# A nanobody against dCTP deaminase

The target is dCTP deaminase from a Planctomycetota bacterium.

Target sequence: MILSKEQILEELESGRLLIDPFDPSLVGAASVDLTVSRYFRRLSLHGGPIDVRQEADYRDYSELVEVAEDGCIEVNPRETILGITREQVGLPDNLCGWFEGRSRFARLGLLVHISAGFMQPGTRNNQVLEISNMAPRPLRLFPGTPLCQFIFQRTAGNTRHQGRYTRQTIDDFRGTSAGPAKT

Starting nanobody, numbered sequentially along the chain: QVQLVESGGGLVQAGGSLRLSCAVSGRDLSNYSMGWFRQAPGKEREFVATIGWLLGKTLYADSVKGRFTISRDTAKNMVFLQMNSLKIEDTALYYCAVLRRLTTYGKSSAEAYDYWGQGTQVTVSS

Computed backbone of the complex, before any changes:
């Protein structure tokens, strides 16, 4: 079952669900809006083909772009960049999550994920966004904008995921495949 | 950083009433729940009551049900404990606390809380 607003707040108040930072005004009828941080990555244009193998790491094929809190980043038509949410989301063993775009922004030609919108139970991370501009004009993204919404669904039983990005933070996103950013 | 300051303790006769206050300072606590615990000399810290910050849902220890009422004022970042029909057994140091942001412990467990005040003394005399 997908959680309604009251059920989302119940999970938060019980301490089973983490959203940090948490802004109650971002809670919708059955979702929570998540905001983009000031940290982005542009996909690298140099080098040969990328081998899509199990060990591939997006940080090896992209370059960090840090935007001032009152600044923006332009996403060119047909460009895909990466962003990361300000909010860390932590799921208990009986909740999974889905993130989707918001219609307000999707109608401008903005995608916020390519195909990996599912968050496994037991995951505690900041969400990496695969931001694509399908419009014919550049789009400007501003840190703090609630670009996506997150939907919570109960699993039929309890389970916990153990994977590469289950604990990924903003510092990991800012870092290299060898480790998180320092300072 | 989050800081908790309890007040309103004191000496009261059995059958009397007191109202405890907990002022929360620092940043906005759109966090999860606030609780009251108490500790009598030589005893472990005991759950008294908890209240959900956003929904206002309450839970009470059996020993205080019907006598104590927890409430909150989200605009002032305050939590209150109205204690009526006080008994000698209610004598303790009373703490307010903030629920952890990820816990497998229930709300009645002290381990579920990660910020604590210094406490306010309540003494009930016969």
């Amino acid at each position: 079952m997908i959680l309604s607003k009251e059920q989302i707040l119940e999970e938060l108040e019980s301490g089973r669900l983490l959203i940090d930072p948490f802004d109650p005004s971002l809670v919708g009828a059955a979702s929570v809006d998540l905001t983009v941080s000031r940290y982005f990555r542009r996909l690298s244009l140099h080098g040969g083909p990328i081998d899509v193998r199990q060990e591939a790491d997006y940080r090896d094929y992209s370059e960090l772009v840090e935007v001032a809190e009152d600044g923006c980043i332009e996403v060119n038509p047909r460009e895909t960049i990466l962003g990361i949410t300000r909010e860390q989301v932590g799921l208990p063993d009986n909740l999974c999550g889905w993130f989707e775009g918001r219609s307000r922004f999707a109608r401008l030609g903005l995608l916020v994920h390519i195909s990996a919108g599912f968050m496994q139970p037991g995951t505690r991370n900041n969400q990496v966004l695969e931001i694509s501009n399908m419009a014919p004009r550049p789009l400007r993204l501003f840190p703090g904008t609630p670009l996506c919404q997150f939907i919570f669904q109960r699993t039929a039983g309890n389970t916990r995921h153990q994977g590469r990005y289950t604990r990924q933070t903003i510092d990991d996103f800012r870092g290299t495949s060898a480790g998180p950013a320092k300072t | 950083q989050v800081q908790l300051v309890e007040s309103g303790g004191g000496l009261v006769q059995a059958g009397g009433s007191l109202r405890l206050s907990c002022a929360v300072s620092g940043r906005d606590l759109s966090n999860y729940s606030m609780g009251w615990f108490r500790q009598a000399p030589g005893k472990e810290r005991e759950f008294v009551a908890t209240i959900g910050w956003l929904l206002g849902k309450t839970l009470y220890a059996d020993s205080v049900k019907g006598r104590f009422t927890i409430s909150r004022d989200t605009a002032k970042n305050m939590v209150f404990l109205q204690m009526n029909s006080l008994k000698i057994e209610d004598t303790a140091l009373y703490y307010c606390a903030v629920l952890r942001r990820l816990t497998t412990y229930g709300k009645s467990s002290a381990e579920a809380y990660d910020y604590w005040g210094q406490g306010t003394q309540v003494t009930v005399s016969s």

Nothing here is measured: all structures and effects on binding are computed predictions.

## CDR2 at the target's helix and CDR3 at its strand

The first variant carries L55N. In the starting design, L55 of CDR2 lies against L9, E10 and E13 on a target helix, and its backbone hydrogen-bonds to E13. The variant's predicted binding is weaker than that of the starting design, which remains the working design. No reliable pose emerges. Asparagine is shorter and more polar than leucine, so it probably covers the target's L9 and the nonpolar stems of the glutamates less well.

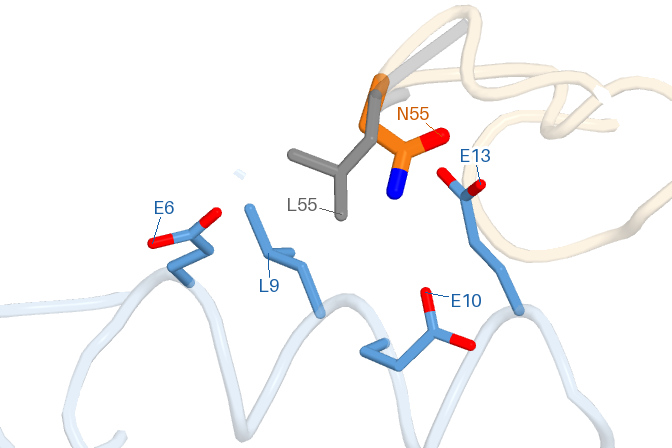
L55N with target residues E6, L9, E10 and E13; in the close-ups the old side chain is gray, the new one orange and the target's residues blue. Dashes in these pictures mark polar contacts in a single prediction; some don't hold up in repeat predictions, and the text doesn't count them.

Next, K57Y and R101I are made together. K57 in CDR2 rests on the target's E10 and forms a salt bridge with it, while R101 in CDR3 lies against the target's L18 and D20 and pairs with the charge of D20. The two swaps likely make the nanobody a looser binder than the working design, and neither is kept. The placement of the binder becomes uncertain. Removing two positive charges that face acidic residues is a plausible cause, though the cost cannot be divided between them.

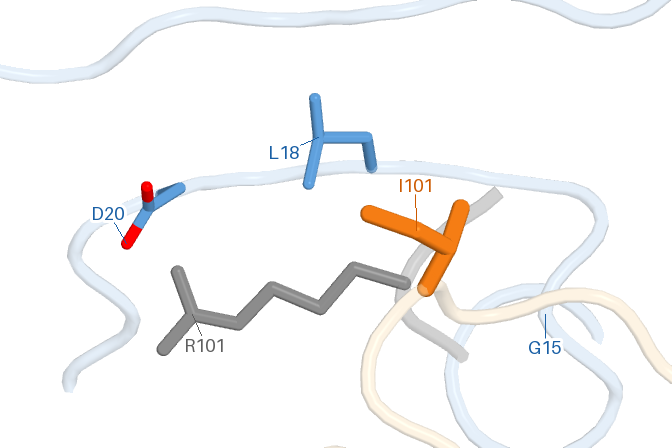
R101I with target residues G15, L18 and D20, the variant laid onto the earlier design's pose.

## CDR3 around the end of the helix

K107E reverses the charge of a CDR3 lysine that only grazes the target's E13 and S14. This variant should bind less tightly than the working design, so it is dropped. It has no dependable pose from which to read contacts, but a carboxylate here would sit near the target's E13 and may be repelled by it.

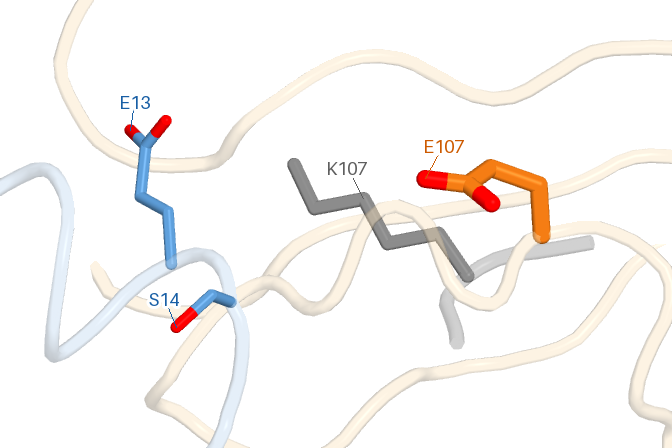
K107E with target residues E13 and S14, the variant laid onto the earlier design's pose.

K107R replaces the same lysine, at the fringe of the target's E13 and S14, with another positive residue. The modelled interface is plausibly more stable, and this variant becomes the working design. R107 settles against the target's S14, and in CDR2 the binder's L54 picks up a contact with the target's L12. Arginine's longer reach and broad guanidinium group may help seat the binder on the helix.

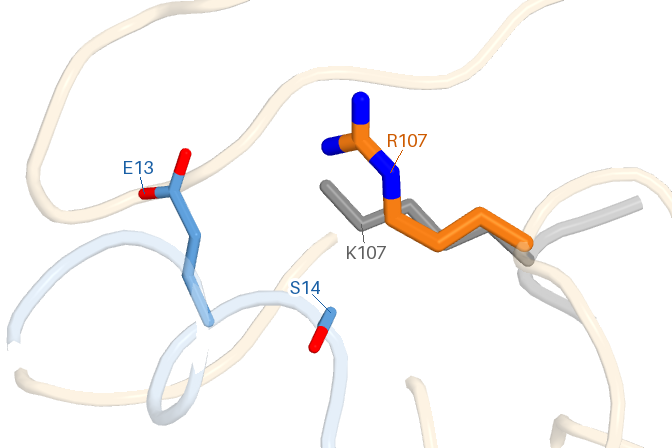
K107R with target residues E13 and S14.

L102S and R107V come as a pair. In the working design, the binder's L102 touches the target's L17, L18, G90 and R124 and makes a backbone-to-backbone hydrogen bond with G15, while R107 rests on the target's S14. Predicted affinity is flat, and the working design stands. S102 only brushes the target's G15, L18 and R124, V107 keeps the S14 contact, and the binder's R101 loses its salt bridge to D20. The contacts do not explain why these losses cost so little. One swap may offset the other, and a positive charge at 107 does not appear essential.

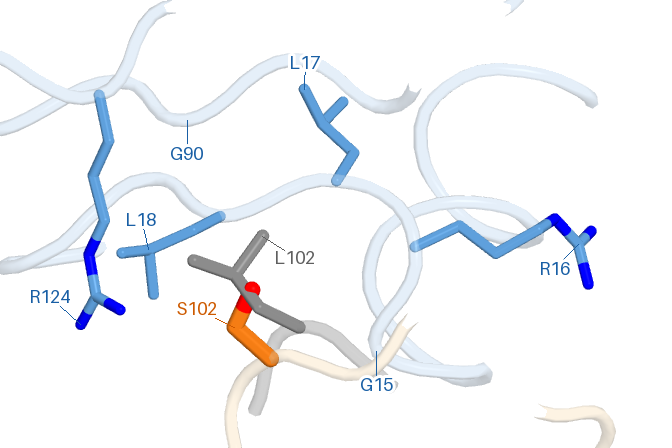
L102S with target residues G15, R16, L17, L18, G90 and R124.

## The three CDRs near the target's E13 and G15

W53H changes a CDR2 tryptophan that, in the working design, makes only glancing contact with the target's E13. Modelled binding for this variant is on par with the working design, and the swap is not taken forward. H53 lies against E13 and hydrogen-bonds to it through the backbone. That bond needs no particular side chain, and a smaller ring seems to serve about as well as the indole.

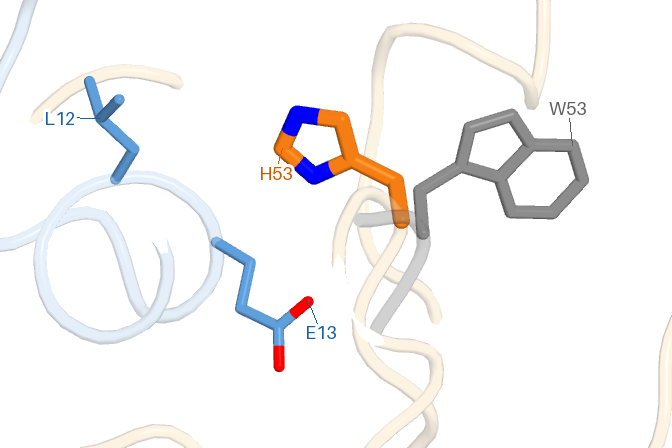
W53H with target residues L12 and E13.

R100K alters a CDR3 arginine that just reaches the target's G15. The swap likely makes the binder neither tighter nor looser, so R100 stays. K100 has no persistent contact with the target. There is little contact to lose here, and lysine preserves both the charge and the flexibility of arginine, which may be why the exchange is tolerated.

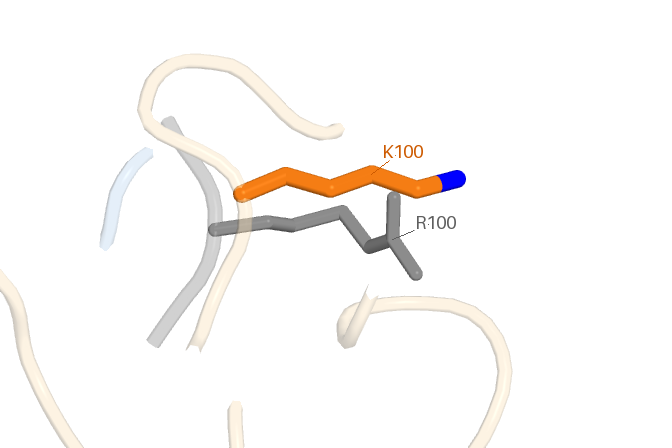
R100K, with no target residue close enough to be drawn.

S33Y falls in CDR1, where the serine hydrogen-bonds to the backbone of the target's E13. The variant should bind far less tightly than the working design and is discarded. The prediction fails to settle on a binding mode. A serine can make this bond only at close range, so a tyrosine ring probably both breaks the bond and crowds the end of the helix.

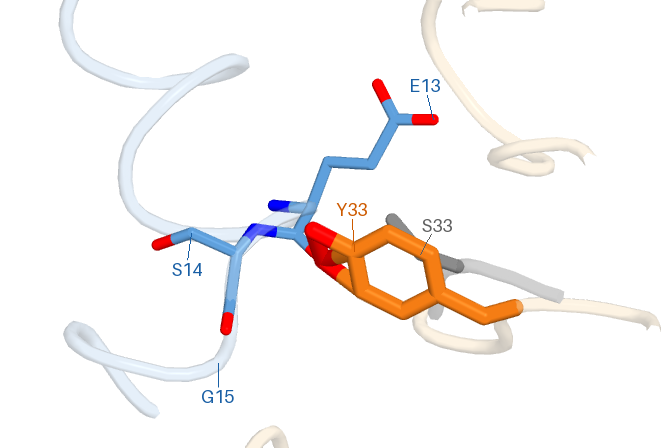
S33Y with target residues E13, S14 and G15.

R100H returns to the arginine that skims the target's G15. After this swap the predicted interface is plausibly less stable, and the working design is unchanged. No trustworthy pose is found, and so faint an original contact does not account for the result. Since lysine is tolerated, the position may need a positive charge or a long, flexible side chain, and histidine is ring-shaped and mostly neutral.

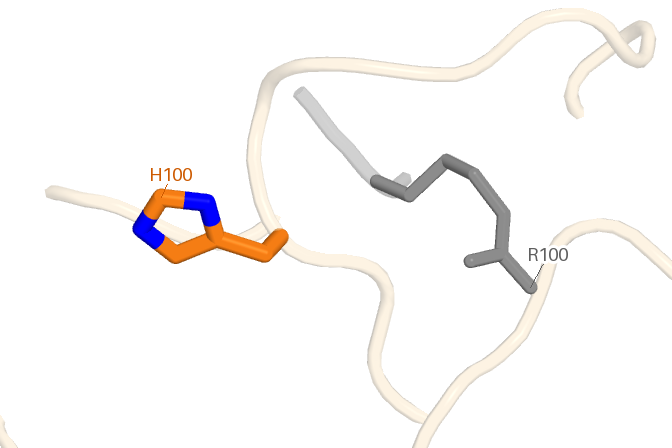
R100H, with no target residue close enough to be drawn.

L99Q and T103K change two CDR3 residues at once. L99 lightly touches the target's E13, S14 and G15, while T103 sits against G15 and shares a backbone-to-backbone hydrogen bond with it. Predicted affinity falls sharply, and both swaps are set aside. The binder's position on the target is left unresolved. Glutamine puts a polar group where leucine was, and a long lysine may disturb the close backbone pairing at G15, but either swap could be responsible.

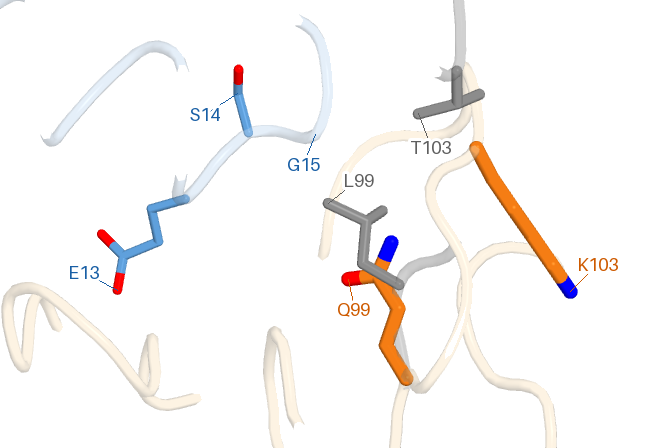
T103K and L99Q with target residues E13, S14 and G15.

Y32H changes a CDR1 tyrosine that has no lasting contact with the target. Computed binding for this variant is weaker than for the working design, so the tyrosine is retained. H32 comes marginally within reach of the target's E13, which does not explain the loss. The tyrosine may instead help hold the binder's own loops in shape.

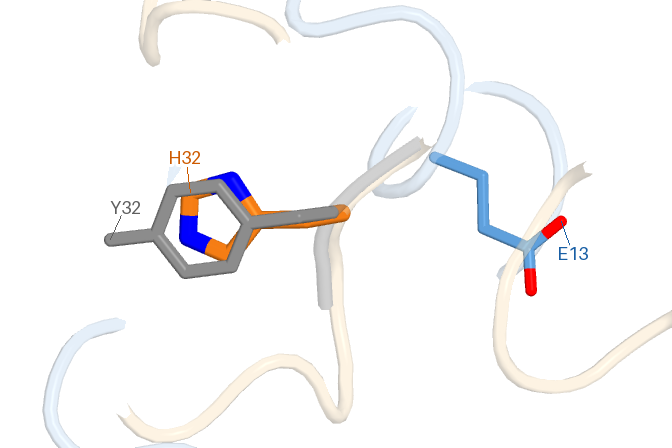
Y32H with target residue E13.

## CDR3 on the strands and CDR2 on the helix

L102F replaces the leucine that contacts the target's L17, L18, G90 and R124 and pairs its backbone with G15. The swap likely makes the nanobody a tighter binder, and it joins R107 in the working design. F102 spreads across the target's R16, L17, L18, G90, L91 and R124. Its own hydrogen bond to G15 is no longer seen, and the binder's R101 gives up both its L18 contact and its D20 salt bridge. The broad ring probably covers enough of this patch of leucines and arginine stems to outweigh those losses, although the earlier variant containing S102 shows that predicted binding does not simply follow side-chain size.

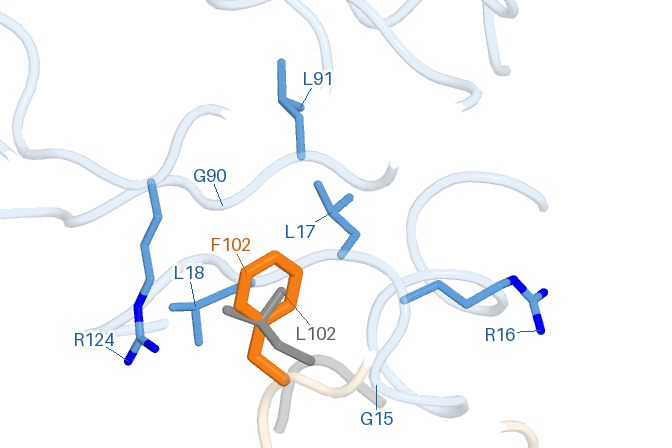
L102F with target residues G15, R16, L17, L18, G90, L91 and R124.

L55W revisits the CDR2 leucine that lies on the target's L9, E10 and E13, with a backbone hydrogen bond to E13. This variant should bind much less tightly than the working design, so L55 stays. No convincing arrangement of the complex results. The indole is probably too bulky to fit against the helix while the backbone stays near E13. Taken with L55N, this suggests the site needs a side chain that is both nonpolar and moderate in size.

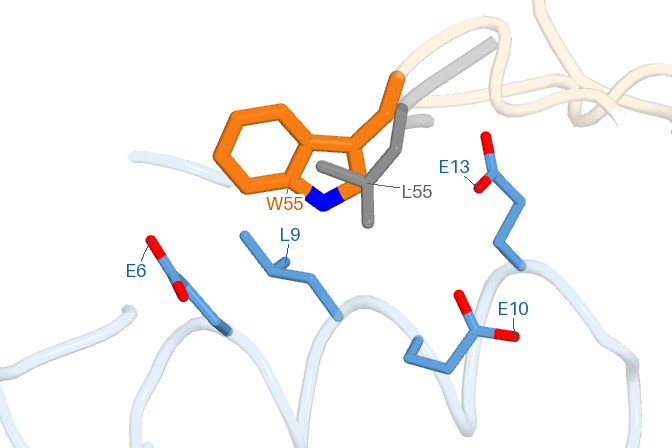
L55W with target residues E6, L9, E10 and E13.

W53Y and D114E are introduced together. In the current working design, the binder's W53 touches the target's L12, E13 and F22, hydrogen-bonds to the backbone of L12, and bonds to E13 through its own backbone. D114 in CDR3 makes no consistent target contact. The modelled interface is plausibly more stable with the pair, and both swaps are carried forward. Y53 keeps only the packing and backbone bond with E13, E114 stays clear of the target, and the binder's L55 gains a contact with the target's E6. The smaller ring may let CDR2 sit differently on the helix, but the contacts give no clear explanation, and neither swap can be credited alone.

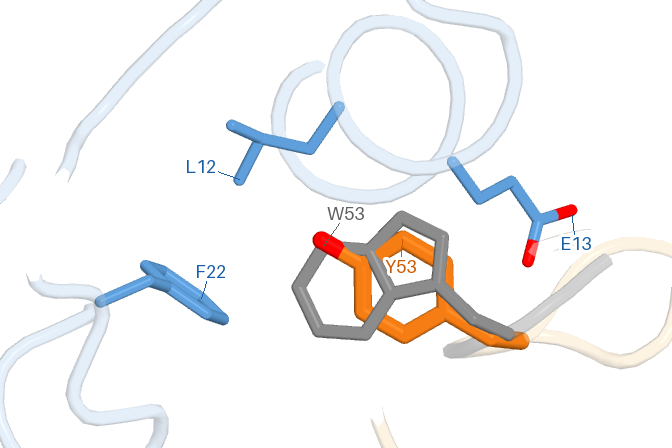
W53Y with target residues L12, E13 and F22.

G52S adds a side chain to a CDR2 glycine that sits at the edge of contact with the target's E13. Predicted affinity drops steeply, and the glycine is kept. The variant cannot be placed on the target with any certainty. Even a serine may crowd E13, or it may disfavor a backbone shape that lets the following binder residues hydrogen-bond to that glutamate.

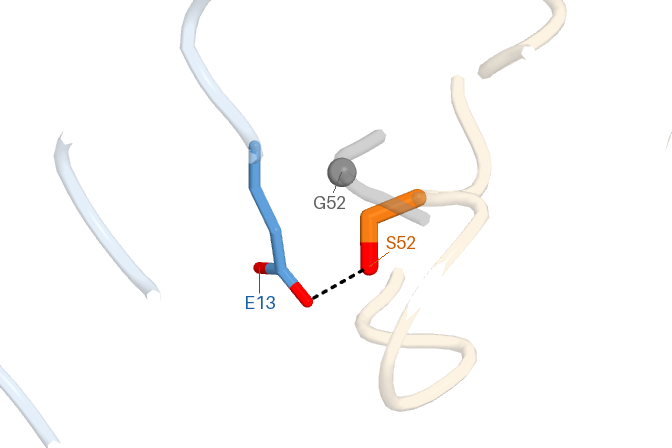
G52S with target residue E13.

## The whole interface

The best design overall carries W53Y, L102F, K107R and D114E. It is predicted to bind far better than the starting nanobody, with moderate confidence in the modelled interface.

Final sequence: QVQLVESGGGLVQAGGSLRLSCAVSGRDLSNYSMGWFRQAPGKEREFVATIGYLLGKTLYADSVKGRFTISRDTAKNMVFLQMNSLKIEDTALYYCAVLRRFTTYGRSSAEAYEYWGQGTQVTVSS

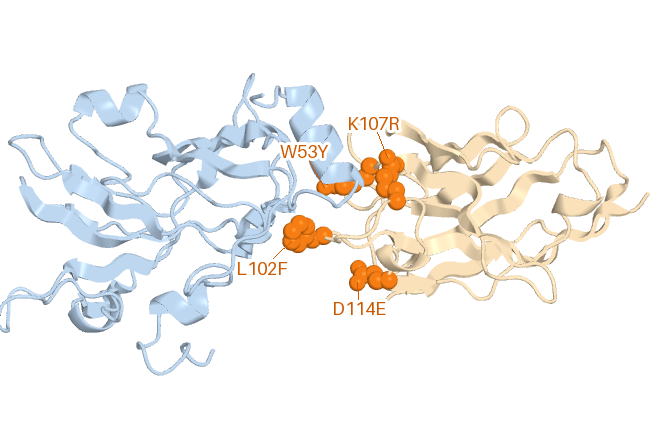
The whole final complex, with the target pale blue, the binder pale orange and the side chains that differ from the start as orange spheres.

The predictions favor a binder built around the target's E13. The CDR2 backbone at Y53, L54, G56, K57 and L55 hydrogen-bonds to this glutamate, while the binder's S33 bonds to its backbone. Positions 33 and 52 are best left small, as serine and glycine. Leucines at 54 and 55 cover the helix around the target's L9, and K57 pairs with the target's E6 and E10. Position 53 accepts several kinds of ring.

In CDR3, the predictions favor phenylalanine at 102 over the target's L17, L18 and L91, T103 paired with the target's G15, and L99 and R107 against its S14. The salt bridge from the binder's R101 to D20 appears dispensable. They disfavor asparagine or tryptophan at 55, glutamate at 107, and histidine at 32 or 100, as well as the combinations K57Y with R101I and L99Q with T103K.